Replacements in a minibinder against an HTH merR-type domain-containing protein

The target is an HTH merR-type domain-containing protein.

Target sequence: MPFKEKEIEKQYHSIGEVAAMFQVAPSLIRFWESEFEVLKPKKSKKGNRLFSKADIENLRMVYHLVKERGYTIQGAREVLKNRSVQTKDKMEIVKSLEKIREFLVSLKSELK

Starting binder sequence: PSALELAMDEAYLIAVNFPDPDIKERTLKFLTSKPAKDMNRDDIQEFENLVSEMIEILRKMMQ

Predicted starting complex, target first:
Amino acid sequence: MPFKEKEIEKQYHSIGEVAAMFQVAPSLIRFWESEFEVLKPKKSKKGNRLFSKADIENLRMVYHLVKERGYTIQGAREVLKNRSVQTKDKMEIVKSLEKIREFLVSLKSELK
Amino acid sequence: PSALELAMDEAYLIAVNFPDPDIKERTLKFLTSKPAKDMNRDDIQEFENLVSEMIEILRKMMQ
Repeated sequence: MPFKEKEIEKQYHSIGEVAAMFQVAPSLIRFWESEFEVLKPKKSKKGNRLFSKADIENLRMVYHLVKERGYTIQGAREVLKNRSVQTKDKMEIVKSLEKIREFLVSLKSELK
Repeated sequence: PSALELAMDEAYLIAVNFPDPDIKERTLKFLTSKPAKDMNRDDIQEFENLVSEMIEILRKMMQ
């Protein structure tokens, strides 16, 4: 039991592990790192990328916009730039969520 | 993209970094379960409920 690292949350992941998580080539992860300012993983003394949990969450956002939603790189940059400001301020997040809720109430009233 | 798709994208980005793990998991699962074009009124109600839960949690954290 004391020898299993799985009970202690893994703090950092290699680029190969992250690429496998998203089922993409490591070269695509490196490309996204160069194109998106939100992606700034630490590097080891030997220059290997170390992806934290926060880095993986940021990669998940990029993956979602580009691969699942089909945004261009520039379109995804613009979305993430605005979103980064909102995620740091709870008041702004609440305002965004309130706008979404108001829209959903309106949409729901149009459906039967 | 439609207005519903834009709302879903915004909610997704908020949920990825949401501080409450339960609402985060439930919201991300909901948003990836079906495309906007297939959502009926019950789905829109569930989306509204999830958004309301996120607002409530954030307001409690701000007090």

Every structure described here, and every gain, loss or lack of change, is a computed estimate rather than a measurement.

1. What does Y12F do in the binder's first helix? It ranks better and becomes the incumbent. Y12 rests against the target's H64, while F12 lies against both H64 and R60. Dropping the hydroxyl may let the ring settle along the arginine, though the difference in contacts is modest.

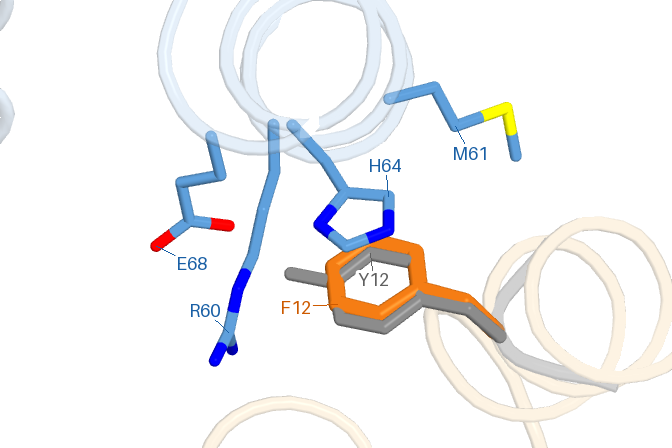
Y12F beside target R60, M61, H64 and E68, with the old side chain gray, the new one orange and target residues blue. Only one of the repeated predictions is pictured each time, with dashes for its possible hydrogen bonds; some don't hold up in repeat predictions, and the text doesn't count them.

2. How does E5D, also in the first helix, compare? It comes out behind in the prediction and is dropped. The shorter acid stays against target R69 and adds a salt bridge to it, and binder D9 gains a hydrogen bond to target H64. These apparently favorable contacts leave the decline unexplained.

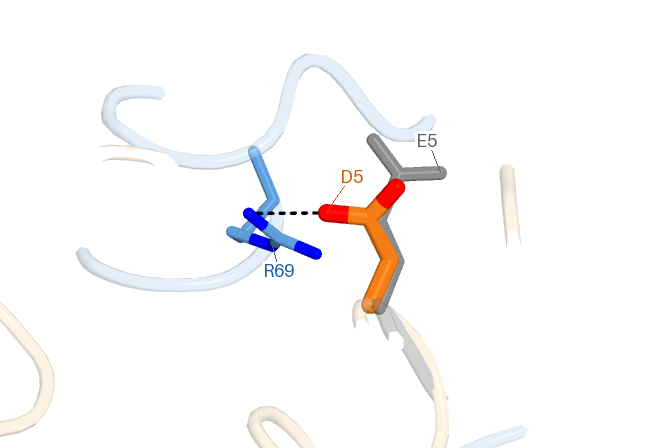
E5D with target R69.

3. What follows from E48V in the third helix? The ranking is about level, so the incumbent stays. Valine gives up the salt bridge to target K108, keeps touching R101 and L104, and adds V105, while binder I55 loses target R101. Either the bridge is worth little or the new nonpolar contact offsets it.

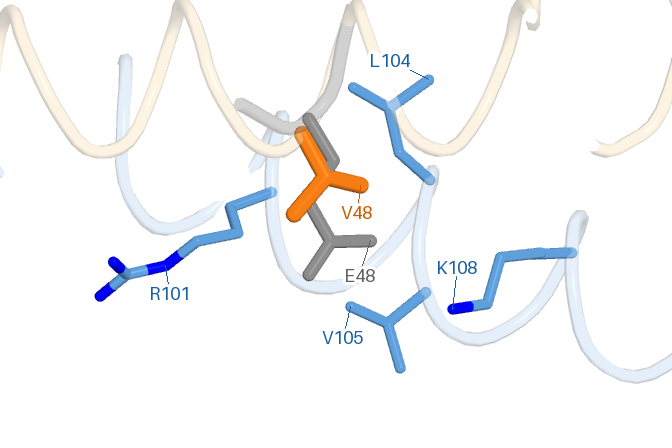
E48V with target R101, L104, V105 and K108.

4. How does T32S+S52D, spanning the second and third helices, fare? Predicted binding is weaker, and neither is kept. Binder position 32 only grazes the target, before and after. D52 trades serine's hydrogen bond to target R101 for a salt bridge, but binder E48 loses its contact with that arginine. Neither replacement can be blamed individually.

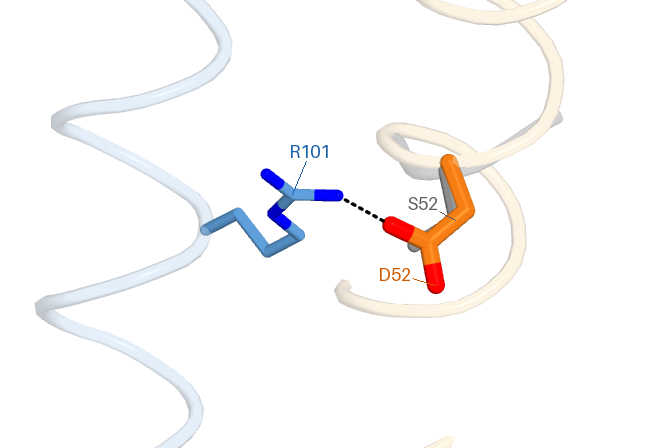
S52D with target R101.

5. Does I14Y in the first helix change the ranking? Hardly, and I14 stays. Tyrosine keeps isoleucine's contacts with target I93 and L97 and hydrogen-bonds to K88 and S96. Elsewhere, binder R59 gains target V94 and binder F47 loses target I100. The site seems to accommodate a ring without rewarding it.

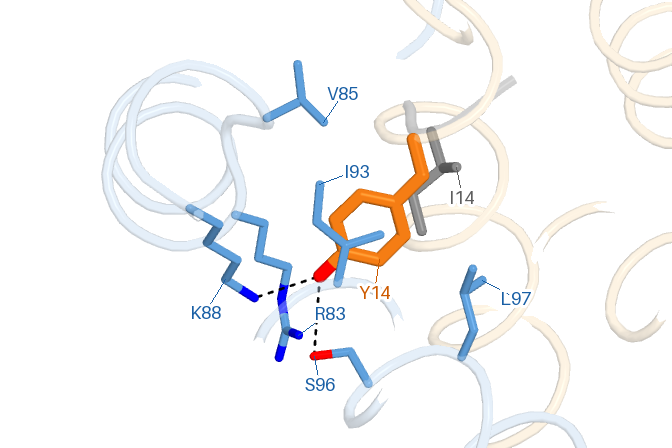
I14Y with target K88, I93, S96 and L97.

6. What happens with L58R in the third helix? Predicted binding is about the same, and the replacement is set aside. Leucine lies against target K90, I93 and V94. Arginine keeps only the V94 packing and brings a positive charge near K90, with which binder M61 loses touch. The contacts suggest a cost that the ranking does not show.

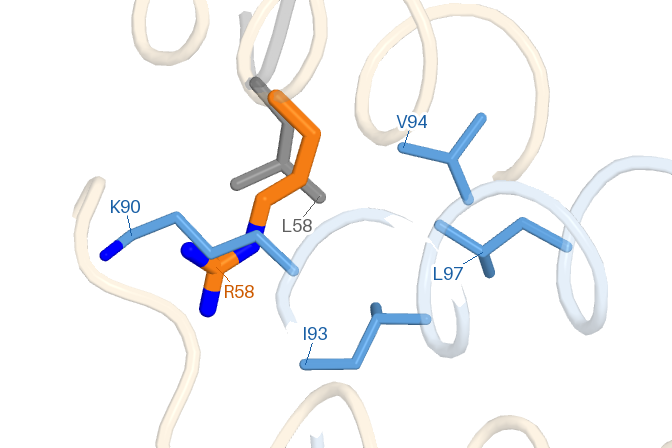
L58R with target K90, I93, V94 and L97.

7. Where does V16I+L28Y, in the first and second helices, land? It ranks about even with the incumbent, which stays. V16 touches target E57, R60 and M61, whereas I16 touches only M61. Binder position 28 meets target R60 as either leucine or tyrosine. Together, the larger side chains bring no evident benefit.

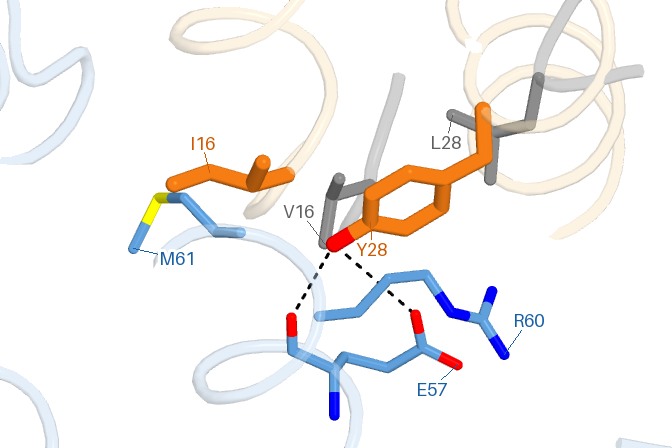
V16I+L28Y with target E57, R60 and M61.

8. What is the effect of F12Y+T32S, in the same two helices? The pair is expected to reduce affinity and is discarded. Y12 keeps the ring's contacts with target R60 and H64, and S32 forms a hydrogen bond to target E68, which threonine only brushed. These contacts offer no explanation. Both pairs containing T32S have fallen behind, but it has not been tested alone.

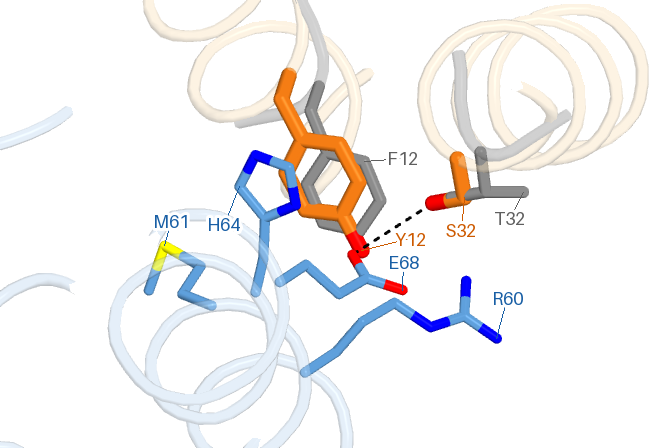
F12Y+T32S with target R60, M61, H64 and E68.

9. How does A3L+D9E in the first helix rank? About the same, so neither is adopted. L3 touches target F103 as alanine did. E9 keeps the salt bridge to target R69 but exchanges a hydrogen bond with Y71 for one with H64. Nearby, binder F12 and V16 gain contacts while L13 loses some, suggesting a rearrangement with no net benefit.

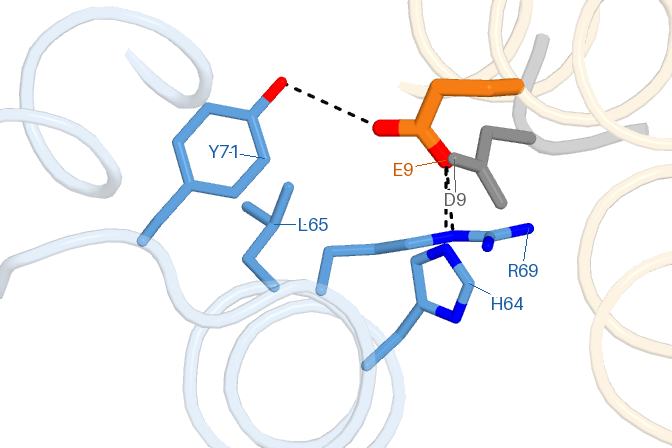
D9E with target H64, L65, R69 and Y71.

10. What comes of F12I+F47M, in the first and third helices? The prediction is essentially unchanged, and the incumbent holds. I12 keeps target H64 and swaps R60 for M61. M47 keeps target L104 but loses I100, and binder L13 gains target V79. Neither aromatic ring appears indispensable, although opposing effects could cancel.

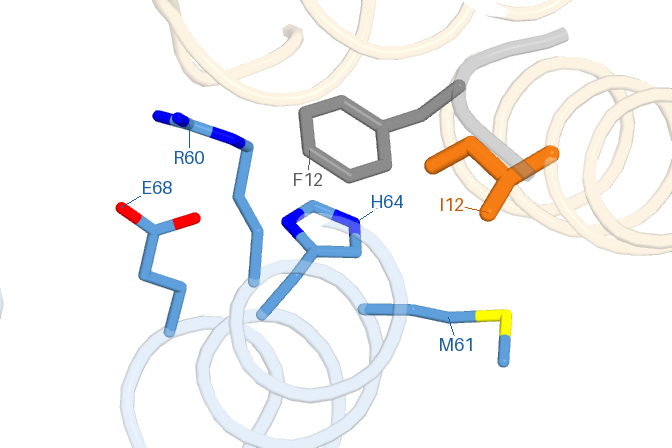
F12I with target R60, M61, H64 and E68.

11. How does L13I+S52P, again in the first and third helices, perform? It ranks worse and is left behind. I13 loses leucine's contact with target L80 and the backbone hydrogen bond to R83. P52 touches target R101 without serine's hydrogen bond, and binder E48 and I55 lose that arginine. Proline can distort a helix and isoleucine branches closer to the backbone, so either could contribute.

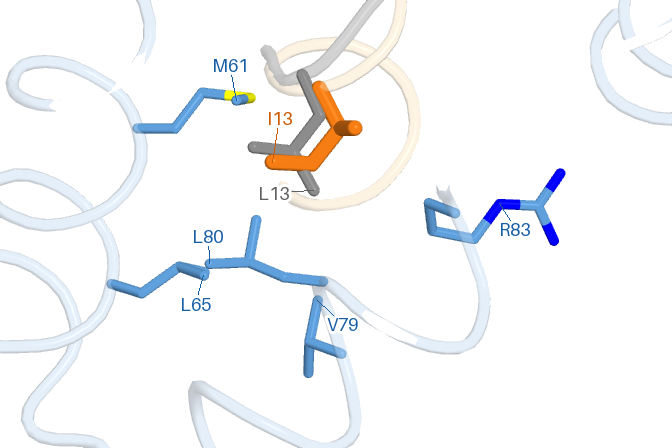
L13I with target M61, L65, V79, L80 and R83.

12. What does F47L+E48K do in the third helix? It comes out ahead in the prediction, and both replacements enter the incumbent. L47 keeps target L104 and gives up I100. K48 loses the salt bridge to target K108 but lays its long side chain along R101, L104 and V105. V48 made the same contacts without a gain, so they alone do not explain the result, and the credit belongs to the pair.

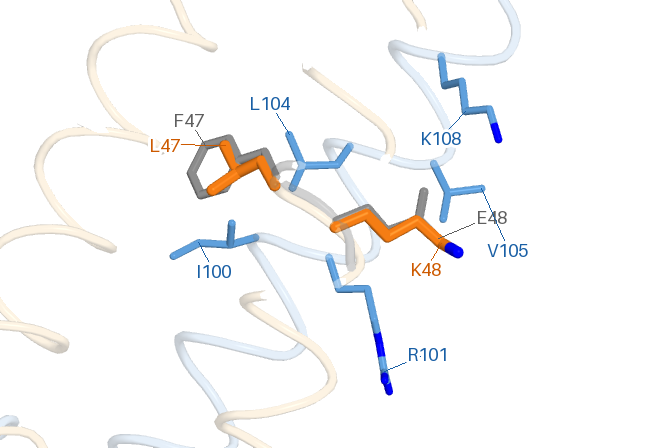
F47L+E48K with target I100, R101, L104, V105 and K108.

13. What about V16A in the first helix? Predicted binding weakens, so valine stays. Alanine retains target M61 but no longer reaches E57 or R60, while binder F12 picks up target M61. I16 lost the same contacts in a pair that ranked level, so reduced nonpolar bulk is a likelier cause than those particular losses.

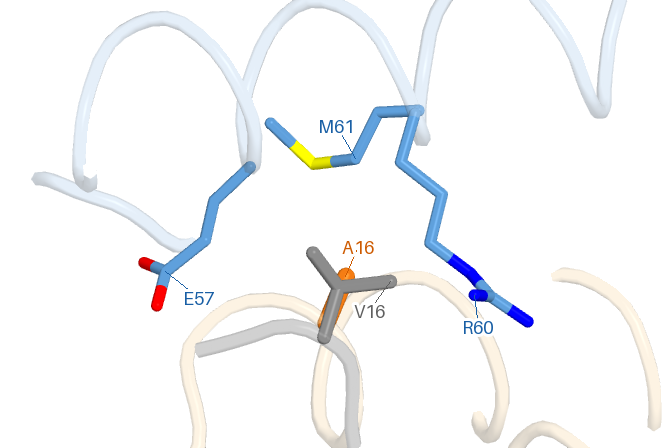
V16A with target E57, R60 and M61.

14. And N17V, at the next position along? It ranks far better and is carried forward. Asparagine only skims target E57, M61 and T87, whereas valine settles against V85 and K88. Binder E5 gains a salt bridge to target R69, D9 packs against target Y71, and E10 hydrogen-bonds to target N82, although binder K24 loses its bridge to target E57. A compact nonpolar side chain plausibly fits here and helps seat the whole helix.

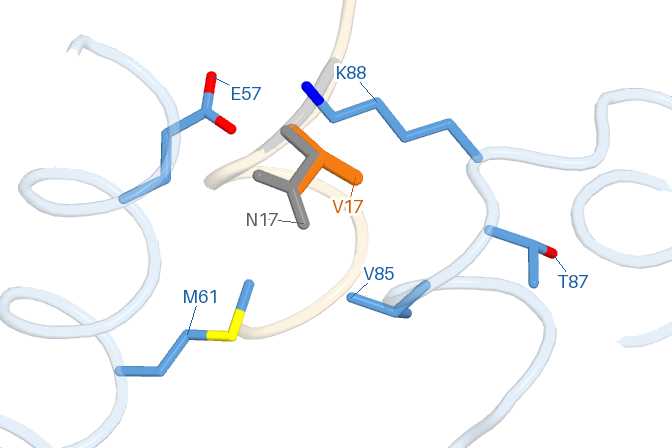
N17V with target E57, M61, V85, T87 and K88.

15. How does F12Y+V17L in the first helix compare? It falls far behind in the prediction, and the incumbent stands. Y12 hydrogen-bonds to target R60 and still touches H64. L17 keeps target V85 but trades K88 for E57 and M61. Binder E10 switches from target N82 to R83, and binder D9 and V16 lose packing against target Y71 and R60, respectively. The helix appears to shift, though this round alone cannot say which replacement is responsible.

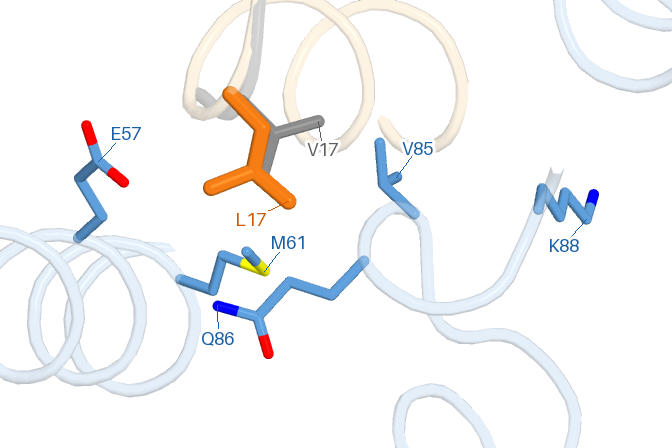
V17L with target E57, M61, V85, Q86 and K88.

16. What results from T32Y in the second helix? It is expected to reduce affinity and is not retained. Tyrosine packs against and hydrogen-bonds to target E68, which threonine scarcely reached. Binder V17 gains target E57, but binder E10 loses its bond to target N82 and F12 loses target R60. The new attachment may come at the expense of the first helix's fit.

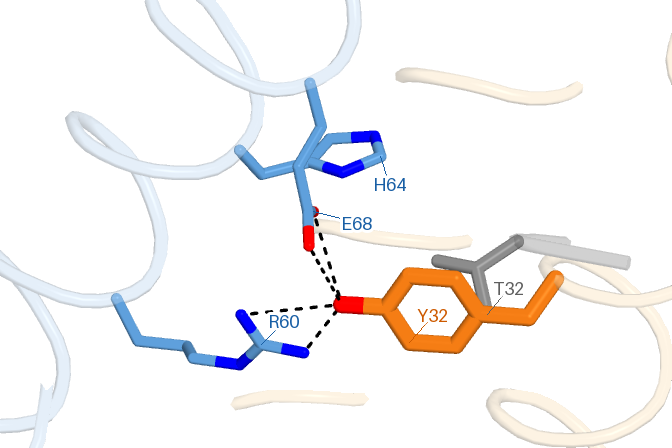
T32Y with target R60, H64 and E68.

17. Where does D9Y+S52W, in the first and third helices, rank? Far worse, so both are dropped. D9 forms a salt bridge to target R69 and a hydrogen bond to Y71, while Y9 finds no stable partner. W52 lies against target R101, and binder F12 and L13 both lose contacts. Removing the acid is a plausible cause, since E9 kept the bridge in a pair that ranked level, but the tryptophan may share the blame.

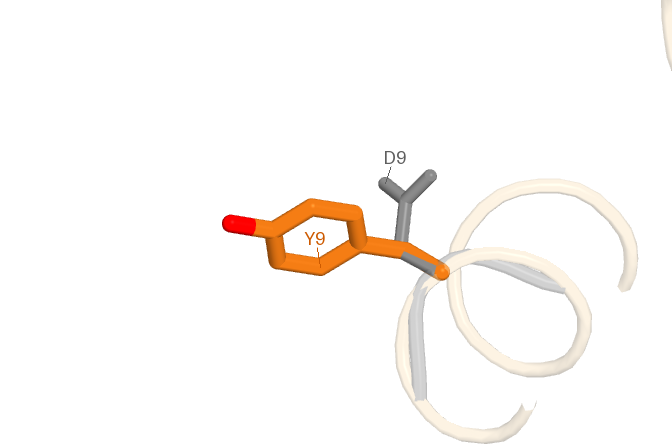
D9Y with the old binder laid onto the new pose and no target residue close enough to be drawn.

18. What does F12Y do by itself in the first helix? Predicted binding stays about the same, and F12 remains. Tyrosine keeps target H64 and loses R60. The advantage of phenylalanine in round 1 therefore seems to depend on context. Because round 15 used this same incumbent, its large decline points to V17L, alone or in combination with the tyrosine.

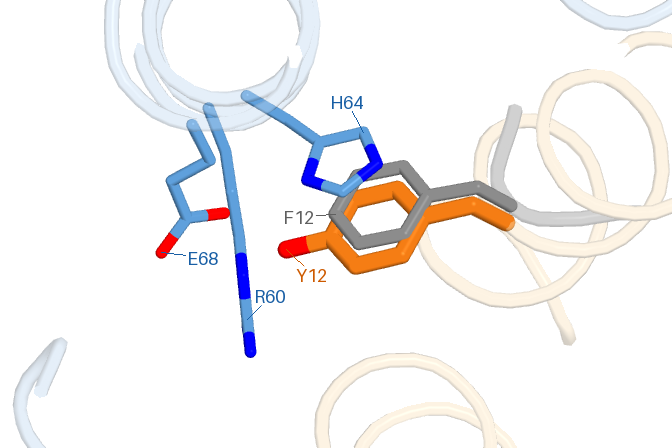
F12Y with target R60, H64 and E68.

19. Does E10V in the first helix make a difference? It ranks about level and is not taken up. Valine keeps the contact with target I100 but cannot hydrogen-bond to N82. Binder P1 gains target Y71, and D9 gains target H64 and L65. The bond to N82 appears dispensable, or is offset by these additions.

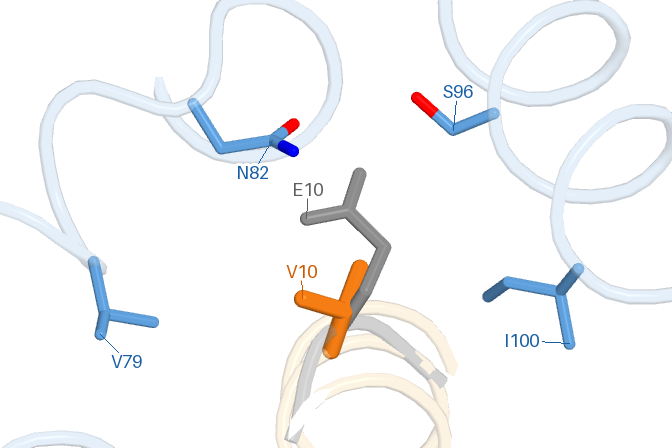
E10V with target V79, N82, S96 and I100.

The best design overall is the incumbent from round 14, carrying Y12F+N17V+F47L+E48K. It ranks far better than the starting binder, and its interface is predicted with confidence.

Final binder sequence: PSALELAMDEAFLIAVVFPDPDIKERTLKFLTSKPAKDMNRDDIQELKNLVSEMIEILRKMMQ

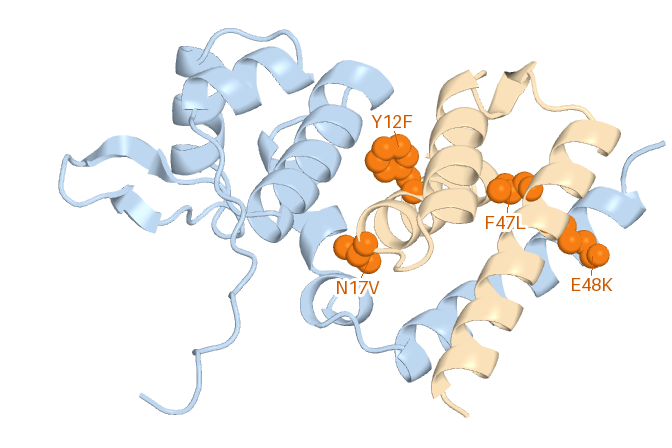
The final complex, with the target pale blue, the binder pale orange and the side chains that differ from the start as orange spheres.

The predictions favor a largely nonpolar interface carried by the binder's first and third helices. In the first, the clearest preference is for a compact valine at 17 against target V85 and K88. Valine at 16 covers target E57, R60 and M61, and leucine at 13 meets target M61, L80 and V85. An acid at 9 facing target R69 appears useful. Phenylalanine suits position 12 beside target R60 and H64, though alternatives can rank level, as they do at 10 and 14.

In the third helix, binder I44, L47, V51, M54, I55 and L58 follow the target's nonpolar stripe of I93, V94, L97, L104 and L107, although most of these positions were never varied. L47 and K48 are favored together, and a salt bridge from 48 to target K108 is not required.

The predictions argue against alanine at 16, leucine at 17, aspartate at 5 and tyrosine at 32. Isoleucine at 13, tyrosine at 9, serine at 32, and aspartate, proline or tryptophan at 52 also warrant caution, though each fell behind only as part of a pair. An added hydrogen bond or salt bridge is not, by itself, a reason to expect stronger binding to this target.